Variants of a minibinder against a bacterial SRPBCC family protein

Target, a bacterial SRPBCC family protein: MKRWSDTIEVETPIEHVWSYFDQSLEQTKKIMPNIEEHRLIHSSGETVGNVYRQSYGVGETKEEYEVTVTEFKDEENEKRLTYSYTLAGVYDIQATYLLEKEGEKKTTFTYLSSNRPRKWYLRILILFSNDQAVANFVRRVKRVAEEEYNE

Starting binder: SLQALIELVLKAAKPLLDDINAKIAASGGDESKAPPIERYIIRKAKKYYRKLKRNKKTDAAPELLAKLIKYIRKILQRQMFPPIFTPEDIQ

Co-folded model of the target and the binder:
């Protein structure tokens, strides 16, 4: 398994940062501007086990995939959301959004992604990946959250 | 060895390319409707997969391996983190 992560301090309340992860397309699009769909297609009866269809579009083409919520925690001092999906039937992929309250206007935001290949020989390809987009993403969440909060 | 690395990369790339081909077939075989990772990247990955497979015991193999790895990296990068990407992250 390979993991990519980055952490950034956001100078807003934890609930303000958490509002970008409320499962709405409107809020999701503020931090993920190229997402075109985030729609519940199967309800588990609780948040964990819910399945969403996501689509990511550029011009006249789009890629659709389904993500399952595999972790969800919404507590005063700690929030956690994990989506899981399988790429090509052979990579188990997770994306985790973690918030930790550091003060009334201070939140630690961590993005963690992992890729668990189902076969040993698939590991060769993930050695060539990089994580610049992870660093860019956590900086975007900070910028968007702080700008919106201070309007 | 180089030959062992080539065989391993070809074996590992195959399921990704098979998945892409299945998605294109589901769209009626129109590669212009390929996933948004970009027709160019997909076309190049398929090209260098086939060329390396045919030429793996020739002097061209090291360059073909490097090219296949280049385009497979771009596919994996997009498919691992699609919601967080912008076009600029791919460039």
């Amino acid at each position: 398994m390979k993991r990519w992560s980055d952490t950034i301090e956001v100078e807003t309340p934890i609930e303000h940062v958490w509002s970008y992860f409320d499962q709405s397309l409107e809020q999701t699009k503020k931090i993920m501007p190229n997402i075109e769909e985030h729609r519940l297609i199967h309800s588990s009866g609780e948040t964990v086990g819910n399945v969403y269809r996501q689509s990511y579009g550029v011009g006249e083409t789009k890629e659709e995939y389904e993500v399952t919520v595999t972790e969800f925690k919404d507590e005063e001092n700690e929030k956690r959301l994990t989506y899981s999906y399988t790429l090509a039937g052979v990579y188990d992929i997770q994306a985790t959004y973690l918030l930790e309250k550091e003060g009334e206007k201070k939140t630690t935001f961590t993005y963690l992604s992992s890729n668990r290949p189902r076969k040993w020989y698939l590991r060769i390809l993930i050695l060539f990946s990089n994580d610049q987009a992870v660093a860019n993403f956590v900086r975007r969440v900070k910028r968007v959250a702080e700008e919106e909060y201070n309007e | 060895s180089l030959q062992a690395l080539i065989e391993l990369v070809l074996k590992a790339a195959k399921p990704l390319l098979d998945d892409i081909n299945a998605k294109i077939a589901a769209s009626g075989g129109d590669e212009s409707k390929a996933p948004p990772i970009e027709r160019y990247i997909i076309r190049k990955a398929k090209k260098y997969y086939r060329k390396l497979k045919r030429n793996k015991k020739t002097d061209a193999a090291p360059e073909l391996l490097a090219k296949l790895i280049k385009y497979i990296r771009k596919i994996l990068q997009r498919q691992m983190f699609p919601p967080i990407f912008t076009p600029e992250d791919i460039q």

All structures and binding effects described here are computed predictions, not measurements.

(1) The binder change R73F ranks lower than the starting design, which remains the incumbent. R73, in helix 3, lies against target F128 and hydrogen-bonds to its backbone. The mutant cannot be placed reliably on the target, but a phenyl ring has no donor for that bond, which may explain the loss.

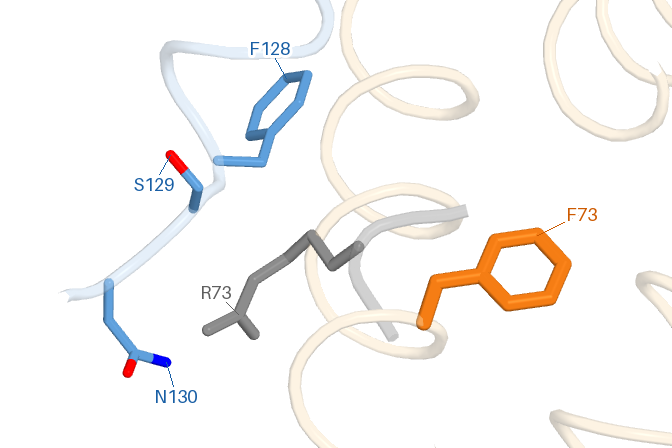
R73F overlaid on the earlier pose near target F128, S129 and N130, with the old side chain gray, the new one orange and target residues blue. Here and below, any dashes link polar atoms that lie close in one sampled model; the discussion ignores those that don't recur across predictions.

(2) F81M gives a large predicted loss. In the loop after binder helix 3, F81 rests against target W4, S113 and V134. The mutant's binding mode is uncertain. Since methionine is also hydrophobic, the site probably favors the breadth and rigidity of an aromatic ring.

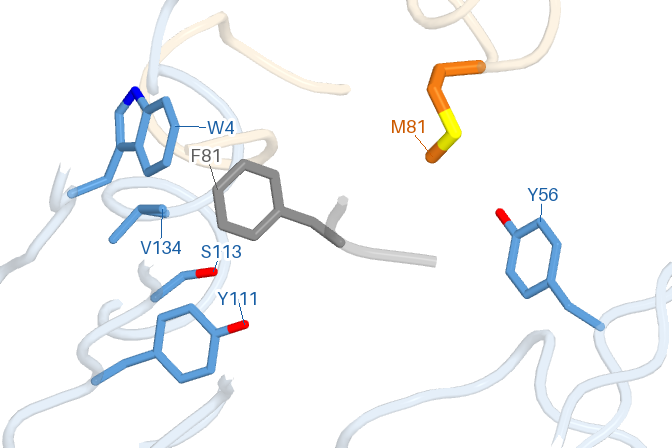
F81M overlaid on the earlier pose, with target W4, S113 and V134.

(3) With L16E, predicted affinity falls. L16, in binder helix 1, contacts target L87. The model finds no dependable pose for the mutant, though a carboxylate would plausibly be costly to desolvate beside that leucine.

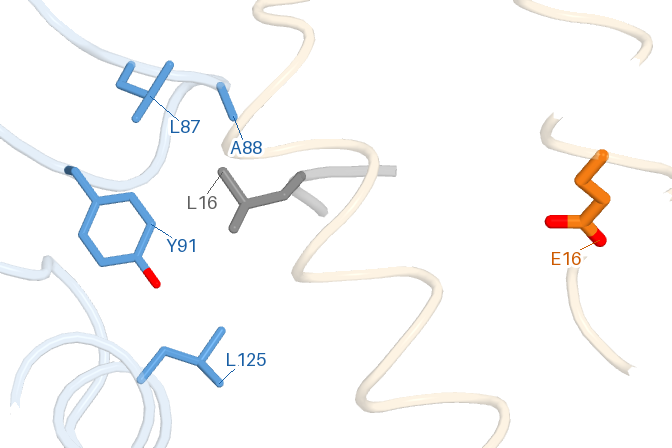
L16E overlaid on the earlier pose, beside target L87, Y91 and L125.

(4) The P36Y mutant is predicted to bind much more weakly. P36, in binder helix 2, only grazes target T61, and the mutant's placement is unresolved, so contacts do not explain the result. Proline may help shape the binder here, or tyrosine may be too bulky.

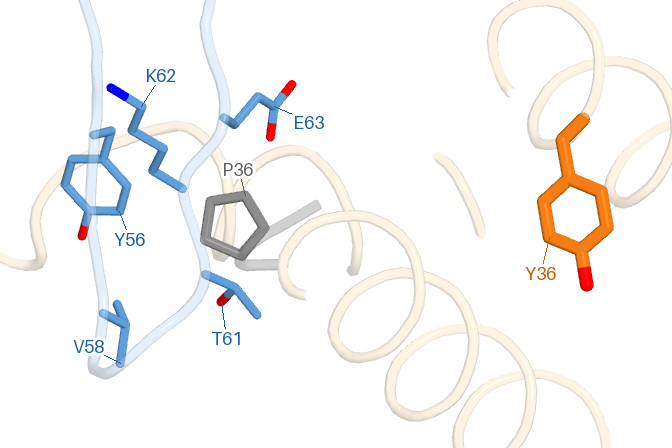
P36Y overlaid on the earlier pose, near target Y56, T61 and E63.

(5) Together, L76Y and P83M rank lower than the incumbent. In binder helix 3, L76 contacts target Y91 and L125; tyrosine keeps L125, trades Y91 for target L87, I126 and S129, and hydrogen-bonds to target N115, which binder M80 now also touches. In the binder loop, P83 meets target M32 and Y65, whereas methionine meets target M32, Y56, V67 and Y83. The larger side chains reach further without benefit, perhaps through crowding, and neither change can be blamed alone.

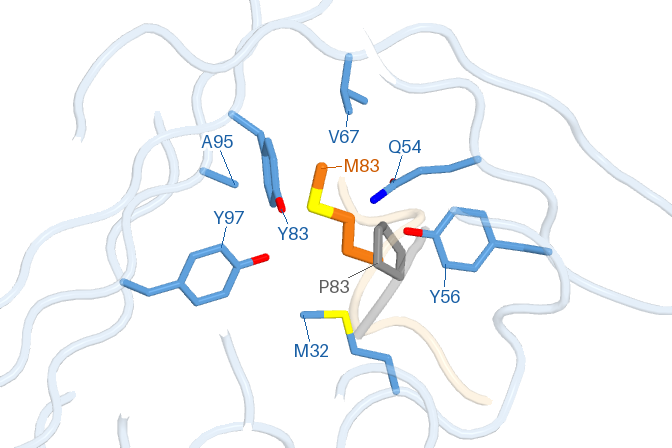
P83M among target M32, Y56, V67 and Y83.

(6) P83Q gives a predicted gain and becomes the incumbent. Glutamine keeps the contact with target M32, gives up target Y65 and adds a hydrogen bond to target Q54. Elsewhere, the backbone of binder Q79 loses its bond to target Y85. The site appears to suit a side chain that can both pack and pair with polar groups, which proline and methionine do less readily.

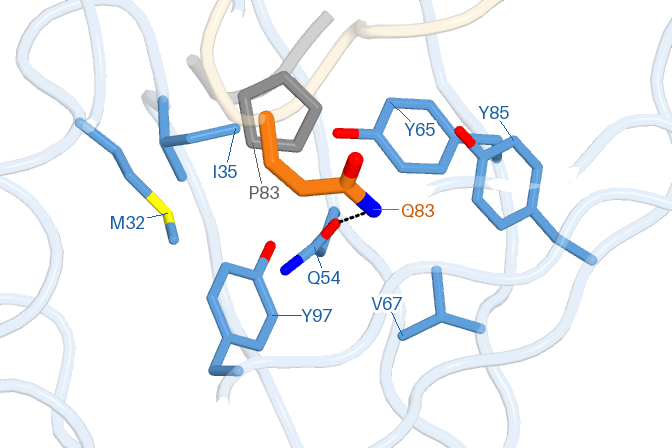
P83Q with target M32, Q54, Y65 and Y85.

(7) A mutant carrying F85S and D89R is far less likely to bind, by the model. Both positions lie in the binder's terminal loop, where F85 brushes target N34 and A133, while D89 contacts target A133 and hydrogen-bonds to target N136. No reliable complex emerges. Removing the ring could disorder the loop, and reversing the charge could upset its polar contacts, but the two effects are not separated.

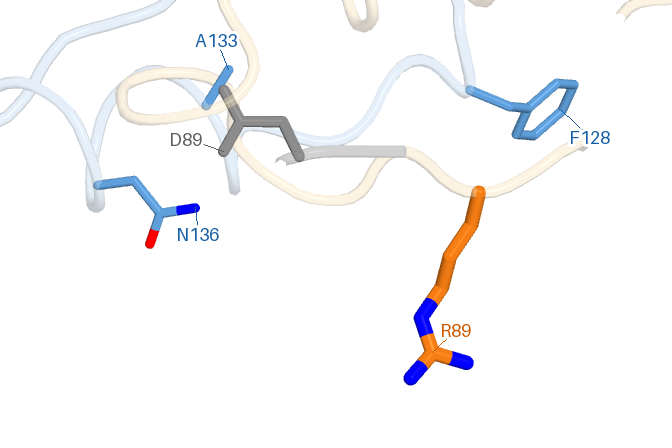
D89R overlaid on the earlier pose, near target F128, A133 and N136.

(8) Predicted affinity falls sharply with L76K and D89E. Lysine retains the leucine's contact with target L125 but loses target Y91. Glutamate exchanges the aspartate's contact with target A133 and bond to target N136 for packing against N136 and a salt bridge with target R140. Binder Q77 also loses a hydrogen bond to target N130. A charge in the hydrophobic surroundings of position 76 is a plausible cost, although D89E may contribute.

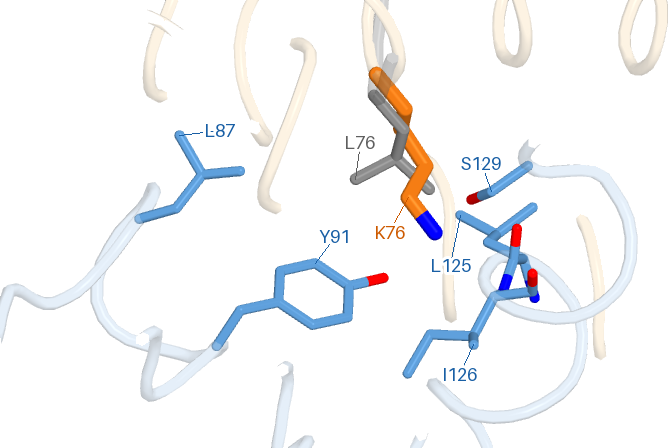
L76K beside target Y91, L125 and I126.

(9) L16Y ranks lower. In the incumbent, binder L16 touches both target L87 and Y91, while tyrosine touches only L87. Taken with L16E, this suggests that a medium-sized aliphatic side chain fits better than either a charged one or a larger aromatic one.

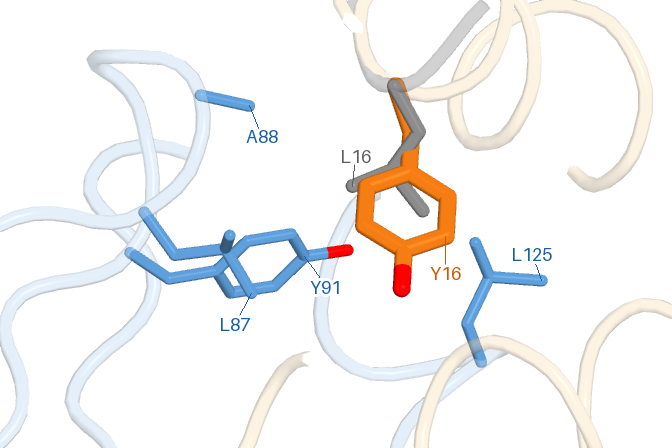
L16Y beside target L87, Y91 and L125.

(10) The S27I mutant is predicted to bind much more tightly, and the change joins P83Q in the incumbent. This position in binder helix 1 is peripheral: serine skims target T61, and isoleucine skims target E60. The pose shifts, however. Binder L5 and V9 gain contact with target F128, and binder K11 moves from target Y121 to W120, while binder L8 and A12 lose target W120 and L122, respectively. The isoleucine's own contact does not explain the gain, which may instead reflect this reseating of helix 1.

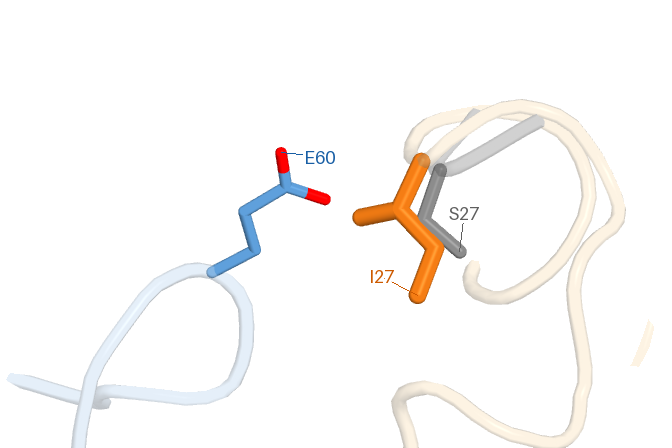
S27I near target E60, with the old binder overlaid on the new pose.

(11) K11V leaves predicted affinity about the same and is not kept. Both side chains lie against target W120 from binder helix 1. The lysine probably contributes through its hydrocarbon stem, which valine can replace, with little role for its charge.

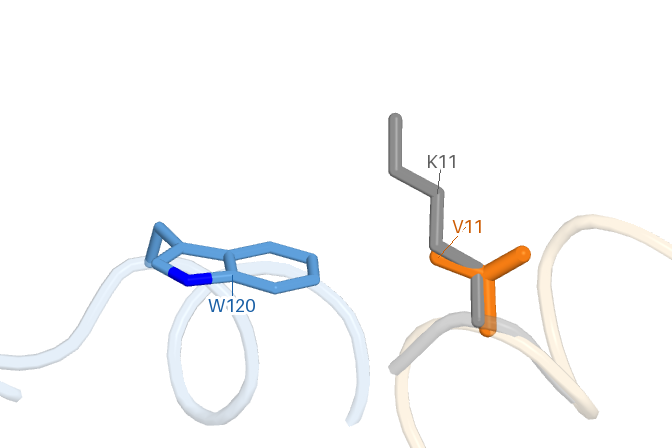
K11V against target W120.

(12) Predicted affinity rises with A34L and I84F, and both enter the incumbent. At binder loop position 34, alanine and leucine alike make only marginal contact with target T61. Like I84, binder F84 packs against target Y111, A133 and F137 and bonds through its backbone to target R140, but it loses target V134. Binder I27 now packs against target E60, and binder Q83 gains packing with target M32 and a backbone-to-backbone hydrogen bond with target N34; binder F81 loses target S113. A ring may suit the aromatic neighbors of position 84, but neither change is tested alone.

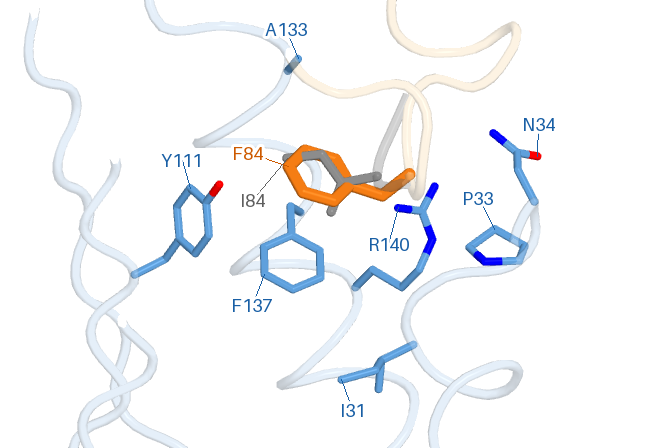
I84F among target Y111, A133, F137 and R140.

(13) I69L ranks about level with the incumbent, which is retained. Either isomer contacts target F128 from binder helix 3, suggesting that the branch point matters little. A new hydrogen bond from the backbone of binder D89 to target Q132 brings no evident advantage.

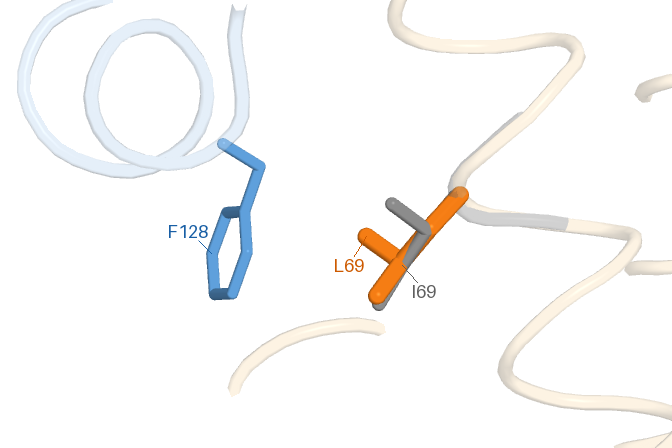
I69L against target F128.

(14) Q79W results in a predicted loss. Q79, in binder helix 3, both packs against target Y91 and hydrogen-bonds to it; tryptophan preserves only the packing. Binder D19 and M80 gain contacts with target Y121 and N115, respectively, but these apparently do not offset the missing bond or the added bulk.

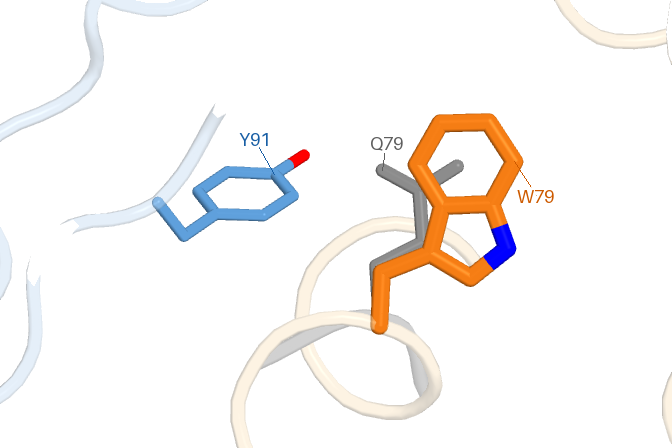
Q79W beside target Y91.

(15) By the model, the Q77Y mutant is about as likely to bind as the incumbent, and it is not carried forward. Q77, in binder helix 3, hydrogen-bonds to the backbone and side chain of target N130 and touches target A133. Tyrosine keeps A133, adds target Q132 and bonds to target N136 instead. The salt bridge to target E63 passes from binder K23 to R78, binder K74 loses its bond to target Q132, and binder D89 loses contact with target A133. These exchanges seem roughly to cancel.

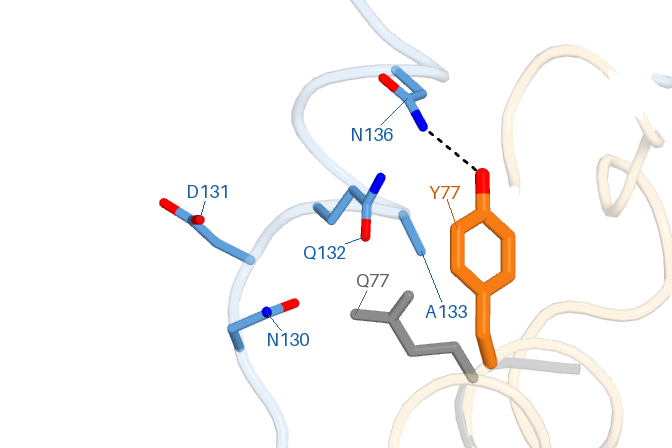
Q77Y with target N130, Q132, A133 and N136.

The best design overall is mutant 12, which carries S27I, A34L, P83Q and I84F. It ranks far higher than the starting design, and its interface is predicted with confidence.

Final binder: SLQALIELVLKAAKPLLDDINAKIAAIGGDESKLPPIERYIIRKAKKYYRKLKRNKKTDAAPELLAKLIKYIRKILQRQMFPQFFTPEDIQ

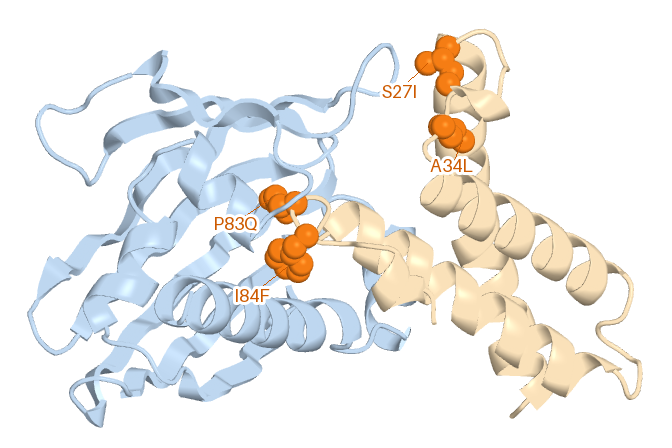
The final complex, with the target pale blue, the binder pale orange and side chains that differ from the start as orange spheres.

The predictions favor a binder that covers target W120, Y121, I124, L125 and F128 with a largely aliphatic face on helices 1 and 3. Leucine is preferred to glutamate or tyrosine at binder position 16. It is probably also preferred at 76, although replacements there occur only in double mutants. Position 11 accepts lysine or valine, and 69 accepts isoleucine or leucine. Positions 73 and 79 favor the hydrogen-bonding side chains of arginine and glutamine over the aromatics tried, whereas 77 tolerates tyrosine. At the periphery, isoleucine is strongly favored over serine at 27, possibly through its effect on the pose.

In the binder's terminal loop, the predictions favor phenylalanine at 81, against target W4 and V134, and glutamine at 83, which in the final complex hydrogen-bonds to target Y65 and Y85. Phenylalanine at 84, against target Y111 and F137, is favored together with leucine at 34. Binder F85 and D89 are best retained, with the caveat that neither is varied alone. The model argues against replacing the ring at 81 with methionine, exchanging binder P36 for tyrosine, or putting charge into the hydrophobic face, and it does not consistently reward larger side chains for touching more of the target.